A binder for this site had two chemical tasks: to satisfy the backbone hydrogen bonds along the edge of a β-strand, and to fit against a neighbouring helix bearing aromatic, aliphatic and charged side chains. The target was the 3'-5' exoribonuclease Rv2179c-like domain-containing protein.

Target sequence: MKIFFDTEFTGLHKDTTLISLGCVAEDGKTFYAEFTDYDGTQCNNWIRENVIQHLIVSKDGIDRWVHYASEQLKSTEACVRTNGYCTIMRGNRDLIAVELRDWLKQFDSVQFISDVCHYDFVLLIDLFGTAFDLPENVSASCHDINQDISRHYSISEREAFDKSREEIVAELCSGEISGVKHNALYDARVIKAIYEEICGGKEE

Starting minibinder, 84 residues: NDSPYYHFPFYNSVPDEKDPDKDMRVKTEIKLNEEGHAKYEIEVFNKNGKLLKRYKGEMHTDDGIDGVMKVAFKKPKEIVKELQ

All structures and binding outcomes described here were computed, and none was measured.

In the starting model, the binder's first strand paired with the target strand from Ser75 to Thr82, while its first helix lay against the target helix from Arg64 to Leu73. Each variant was compared with the parent sequence, meaning the best design up to that point.

## Variant 1: V14Y+F73H

Judged against the parent sequence, the V14Y+F73H variant's predicted hold on the target was far looser. Binder Val14, on the first strand, had touched target Leu73, and binder Phe73, on the helix, had nestled among target Tyr68, Ala69, Gln72 and Leu73. The variant could not be placed reliably on the target. Crowding by tyrosine or the polarity of histidine may have spoiled this largely nonpolar junction, but the two effects were not separated.

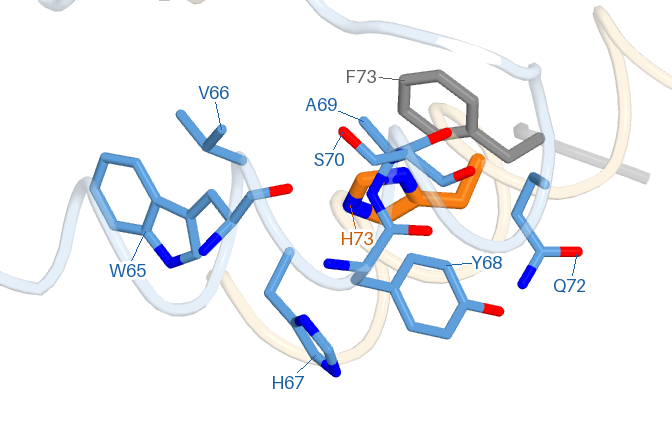
F73H overlaid on the parent's pose near target Tyr68, Ala69 and Gln72, with the old side chain gray, the new one orange and target residues blue. Dashes in these pictures mark polar contacts in a single prediction; the text counts only contacts that most of the models share.

## Variant 2: F73D

Once the binder acquired F73D, the modelled complex was much less stable. No dependable binding arrangement emerged. Aspartate probably could not fill the space the phenyl ring had occupied between target Tyr68 and Leu73, and burying its charge there would be costly.

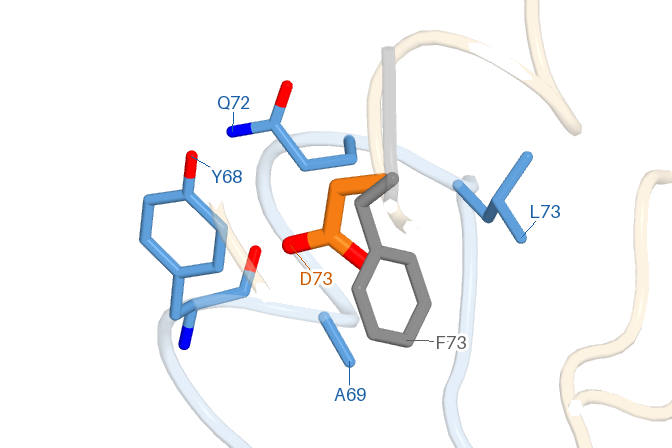
F73D overlaid on the parent's pose beside target Tyr68, Ala69, Gln72 and Leu73.

## Variant 3: N12L+K70F

In the N12L+K70F mutant, predicted binding was greatly diminished. On the binder strand, Asn12 had rested against target Leu73 and hydrogen-bonded to target Thr76 and the Ser75 backbone, whereas Lys70 on the binder helix had only grazed target Tyr68. The variant's position on the target was unresolved. A leucine side chain cannot make those hydrogen bonds, which offered one explanation, although either mutation could have been responsible.

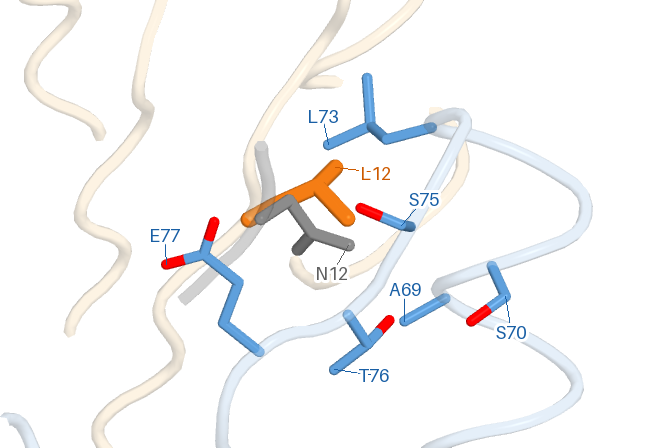
N12L overlaid on the parent's pose near target Leu73, Ser75 and Thr76.

## Variant 4: F10H

Introducing F10H sharply lowered computed binding. Phe10 had reached from the binder strand to Trp65 and Ala69 on the target helix and Cys79 on the target strand. With histidine, the model gave no trustworthy complex, suggesting that a smaller, more polar ring suited this hydrophobic recess poorly.

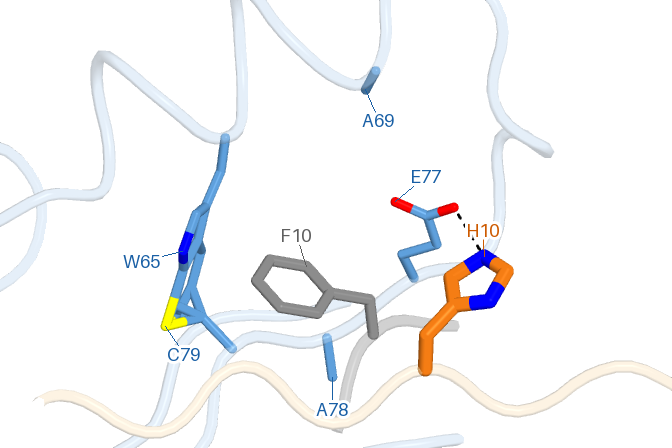
F10H with target Trp65, Ala69 and Cys79.

## Variant 5: P76A

Applied to the parent sequence, P76A was predicted to favor binding. Pro76 in the binder helix had leaned on target Leu73, which alanine scarcely reached, so contacts did not explain the gain. Proline lacks the amide hydrogen used in helical hydrogen bonding, and alanine may have steadied the helix. The mutation was carried forward.

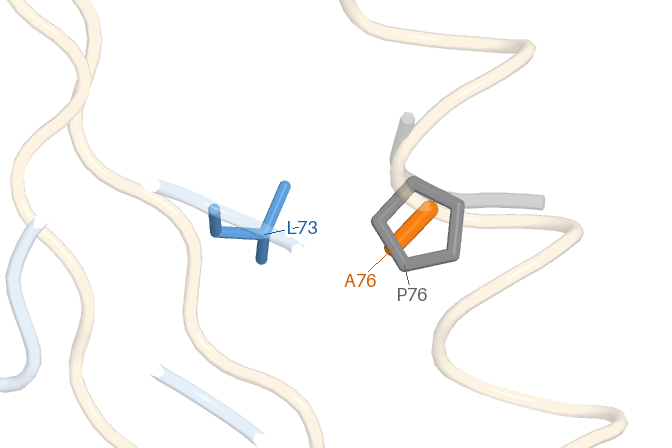
P76A beside target Leu73.

## Variant 6: K70Y

Compared with the new parent, the K70Y variant had a far looser predicted grip. Binder Lys70 had made only glancing contact with target Tyr68, yet tyrosine left no well-defined complex. So marginal a contact did not account for the loss, though a rigid ring may have fitted badly between the helices. The result raised the possibility that K70F had contributed in variant 3.

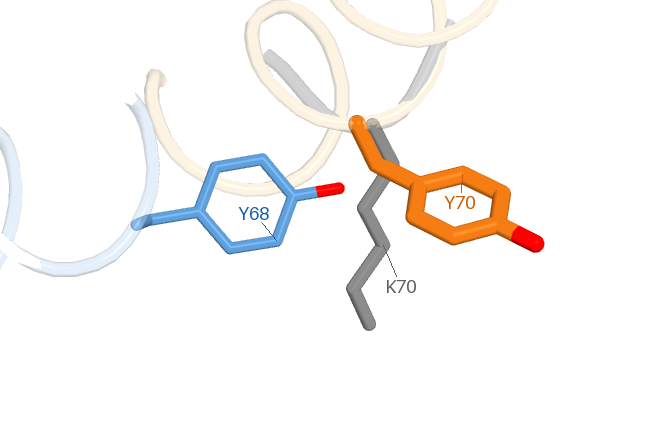
K70Y overlaid on the parent's pose beside target Tyr68.

## Variant 7: P9R

With P9R in the binder, the complex was computed to be much more stable. Arginine kept this strand position's backbone hydrogen bond and packing with target Val80, and added a salt bridge to target Glu99. Nearby, binder Phe8, Phe10 and Tyr11 gained packing against target Ile62, Val66 and Glu99, respectively. Binder Tyr6 parted from target Asn83, and binder Ser13 lost its hydrogen bond to target Glu77. Both the new charge pair and the removal of proline from a pairing strand plausibly helped. P9R joined P76A in the parent sequence.

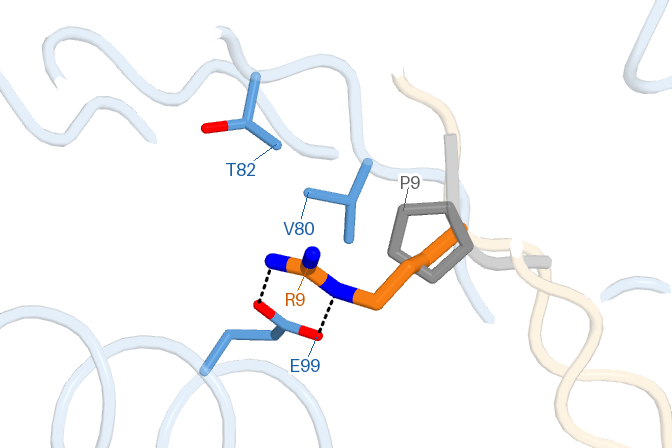
P9R with target Val80, Thr82 and Glu99.

## Variant 8: H7I

In the H7I mutant, predicted binding was essentially preserved. Like histidine, isoleucine lay against target Thr82 and paired with its backbone, a bond that needs no particular side chain. The binder's recent contacts with target Ile62 and Val66 disappeared, suggesting that they mattered little. The mutation was not retained.

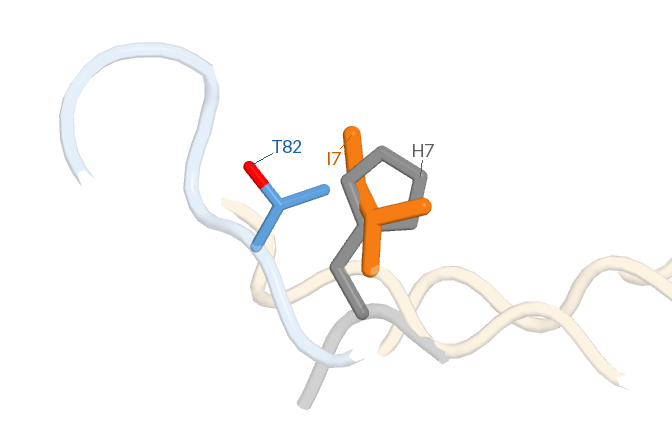
H7I beside target Thr82.

## Variant 9: N12P+S13R

Introducing N12P+S13R lowered modelled binding severely. Binder Pro12 still touched target Leu73 but lacked asparagine's hydrogen bonds to target Ser75 and Thr76. Binder Arg13 kept the backbone pairing with target Ser75 and lay against target Glu77 without forming a salt bridge. Binder Phe10 also lost contact with target Ala69. Proline seemed the likelier cause, since it removed polar bonds and could distort the strand, but it was not tested alone.

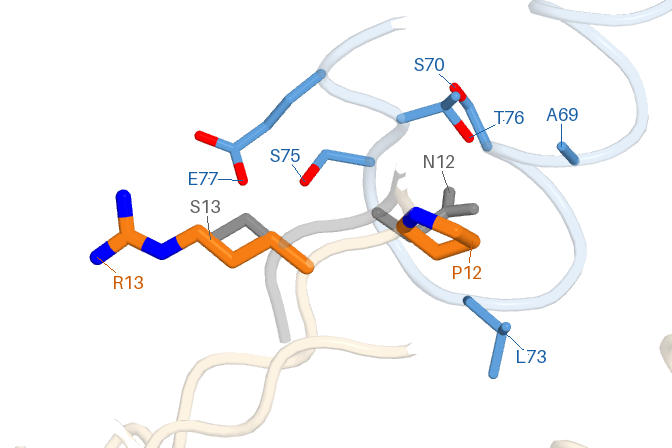
N12P+S13R with target Leu73, Ser75, Thr76 and Glu77.

## Variant 10: Y6E+S13F

Applied to the parent sequence, Y6E+S13F favored binding in the model. Near the start of the binder strand, Tyr6 had been resting on target Trp65, whereas glutamate met target Arg81 in a salt bridge. Binder Phe13 kept serine's backbone bond to target Ser75 and its contact with target Glu77. The added charge pair was an appealing explanation, although the larger surface of phenylalanine might also have contributed. Both mutations were carried forward.

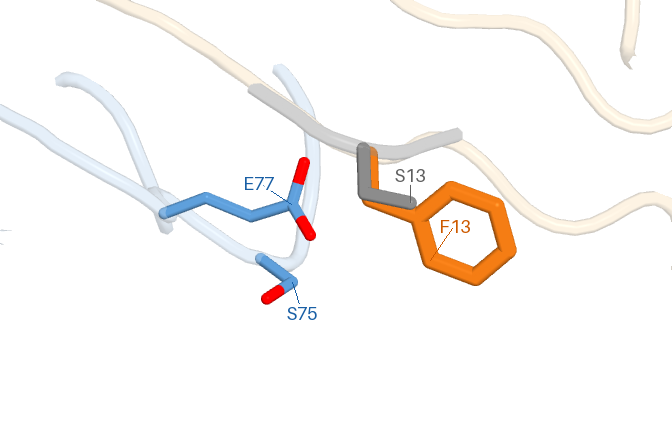
S13F beside target Ser75 and Glu77.

## Variant 11: H7I+F13R

Judged against the updated parent, the H7I+F13R variant's predicted hold was neither firmer nor looser. Binder position 7 still engaged target Thr82, and binder position 13 still engaged target Ser75 and Glu77. Because H7I alone had been neutral, position 13 appeared not to require an aromatic ring. Its tolerance of arginine also strengthened the suspicion against proline in variant 9. The parent was unchanged.

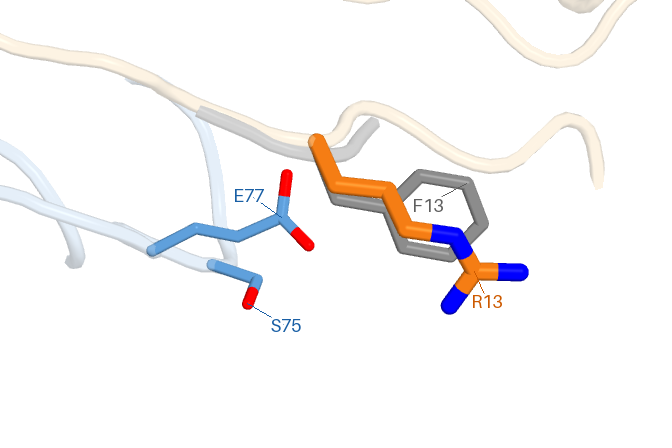
F13R beside target Ser75 and Glu77.

## Variant 12: M69L

When the binder acquired M69L, the computed complex was about as stable as before. From the binder helix, leucine covered target Trp65 and Tyr68 as methionine had, so a similarly sized hydrophobic side chain apparently sufficed. Methionine stayed in the parent.

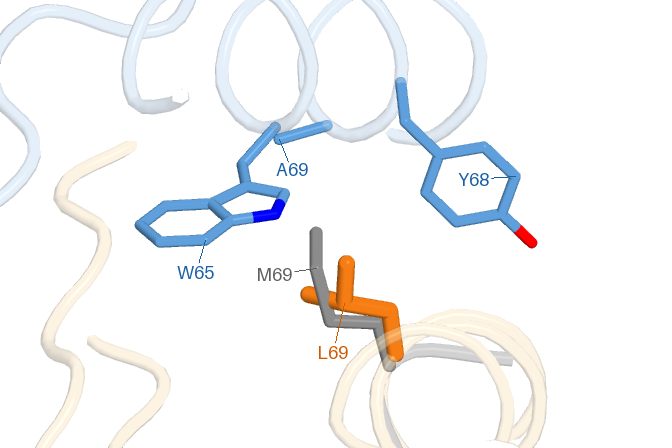
M69L with target Trp65, Tyr68 and Ala69.

## Variant 13: E17D

The E17D mutant was expected to bind about as well as its parent. Glu17, in a binder loop, had merely brushed target Lys74, and the shorter aspartate made no persistent contact with the target. There was probably little to lose at this peripheral position, and the mutation was not kept.

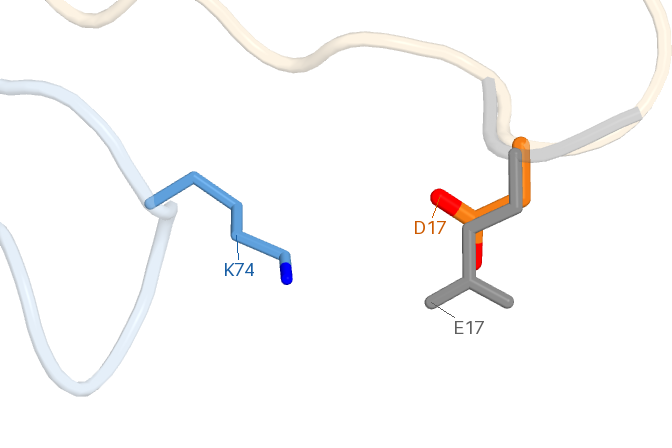
E17D near target Lys74.

## Variant 14: F10V

Introducing F10V lowered predicted binding. Valine still reached target Cys79, but no longer Trp65 or Ala69. Contacts along the binder helix also shifted: Met69 left target Tyr68 while Lys70 met it, and Lys77 lost a hydrogen bond to target Gln72. Valine is hydrophobic and suits strands, so the likely deficiency was its size. Binder Phe10 remained.

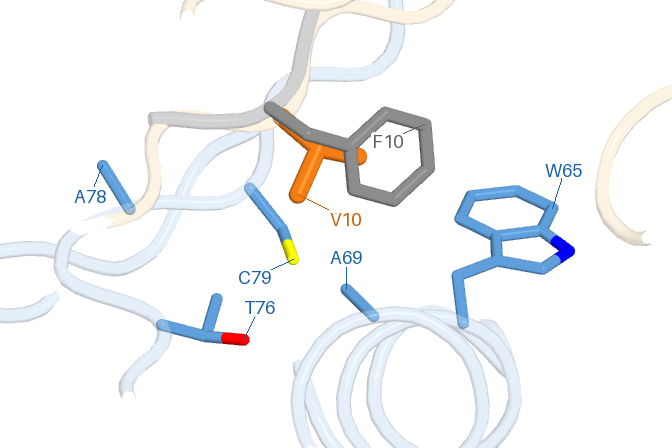
F10V with target Trp65, Ala69 and Cys79.

## Variant 15: F8I+F10H

Applied to the parent sequence, F8I+F10H was computed to disfavor binding. On the binder strand, Ile8 retained target Trp65 but lost Arg81, while His10 touched target Ala69, Thr76 and Cys79 but lost Trp65. Poorer coverage of that tryptophan may have mattered, though neither mutation's share could be assigned. Unlike variant 4, this one kept a defined binding arrangement, perhaps because the accumulated mutations supported it. It was not carried forward.

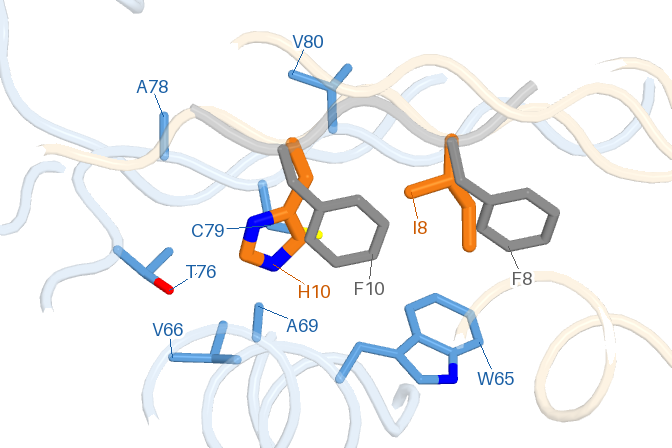
F8I+F10H with target Trp65, Ala69, Thr76 and Cys79.

## The resulting design

The best design carried Y6E+P9R+S13F+P76A and was predicted to bind far better than the start, with a confidently modelled interface.

Final sequence: NDSPYEHFRFYNFVPDEKDPDKDMRVKTEIKLNEEGHAKYEIEVFNKNGKLLKRYKGEMHTDDGIDGVMKVAFKKAKEIVKELQ

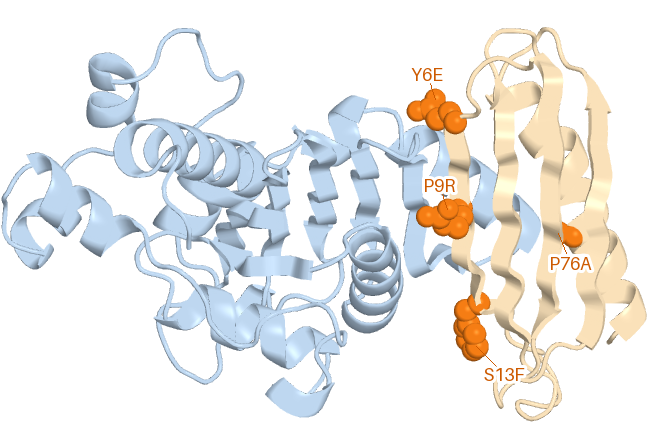
The final complex, with the target pale blue, the binder pale orange and side chains that differ from the start as orange spheres.

The predictions favored a binder strand paired with target Ser75 through Thr82 and backed by hydrophobic packing on the target helix. Binder positions 10 and 73 did best with phenylalanine, supported by Phe8 and by methionine or leucine at 69. The favored polar residues had specific partners: binder Arg9 with target Glu99, binder Asn12 with target Ser75 and Thr76, and possibly binder Glu6 with target Arg81. Binder positions 7, 13 and 17 appeared tolerant. The models argued against smaller or polar replacements for binder Phe10 and Phe73, an aromatic ring in place of Lys70, and proline at 9, 76 and probably 12.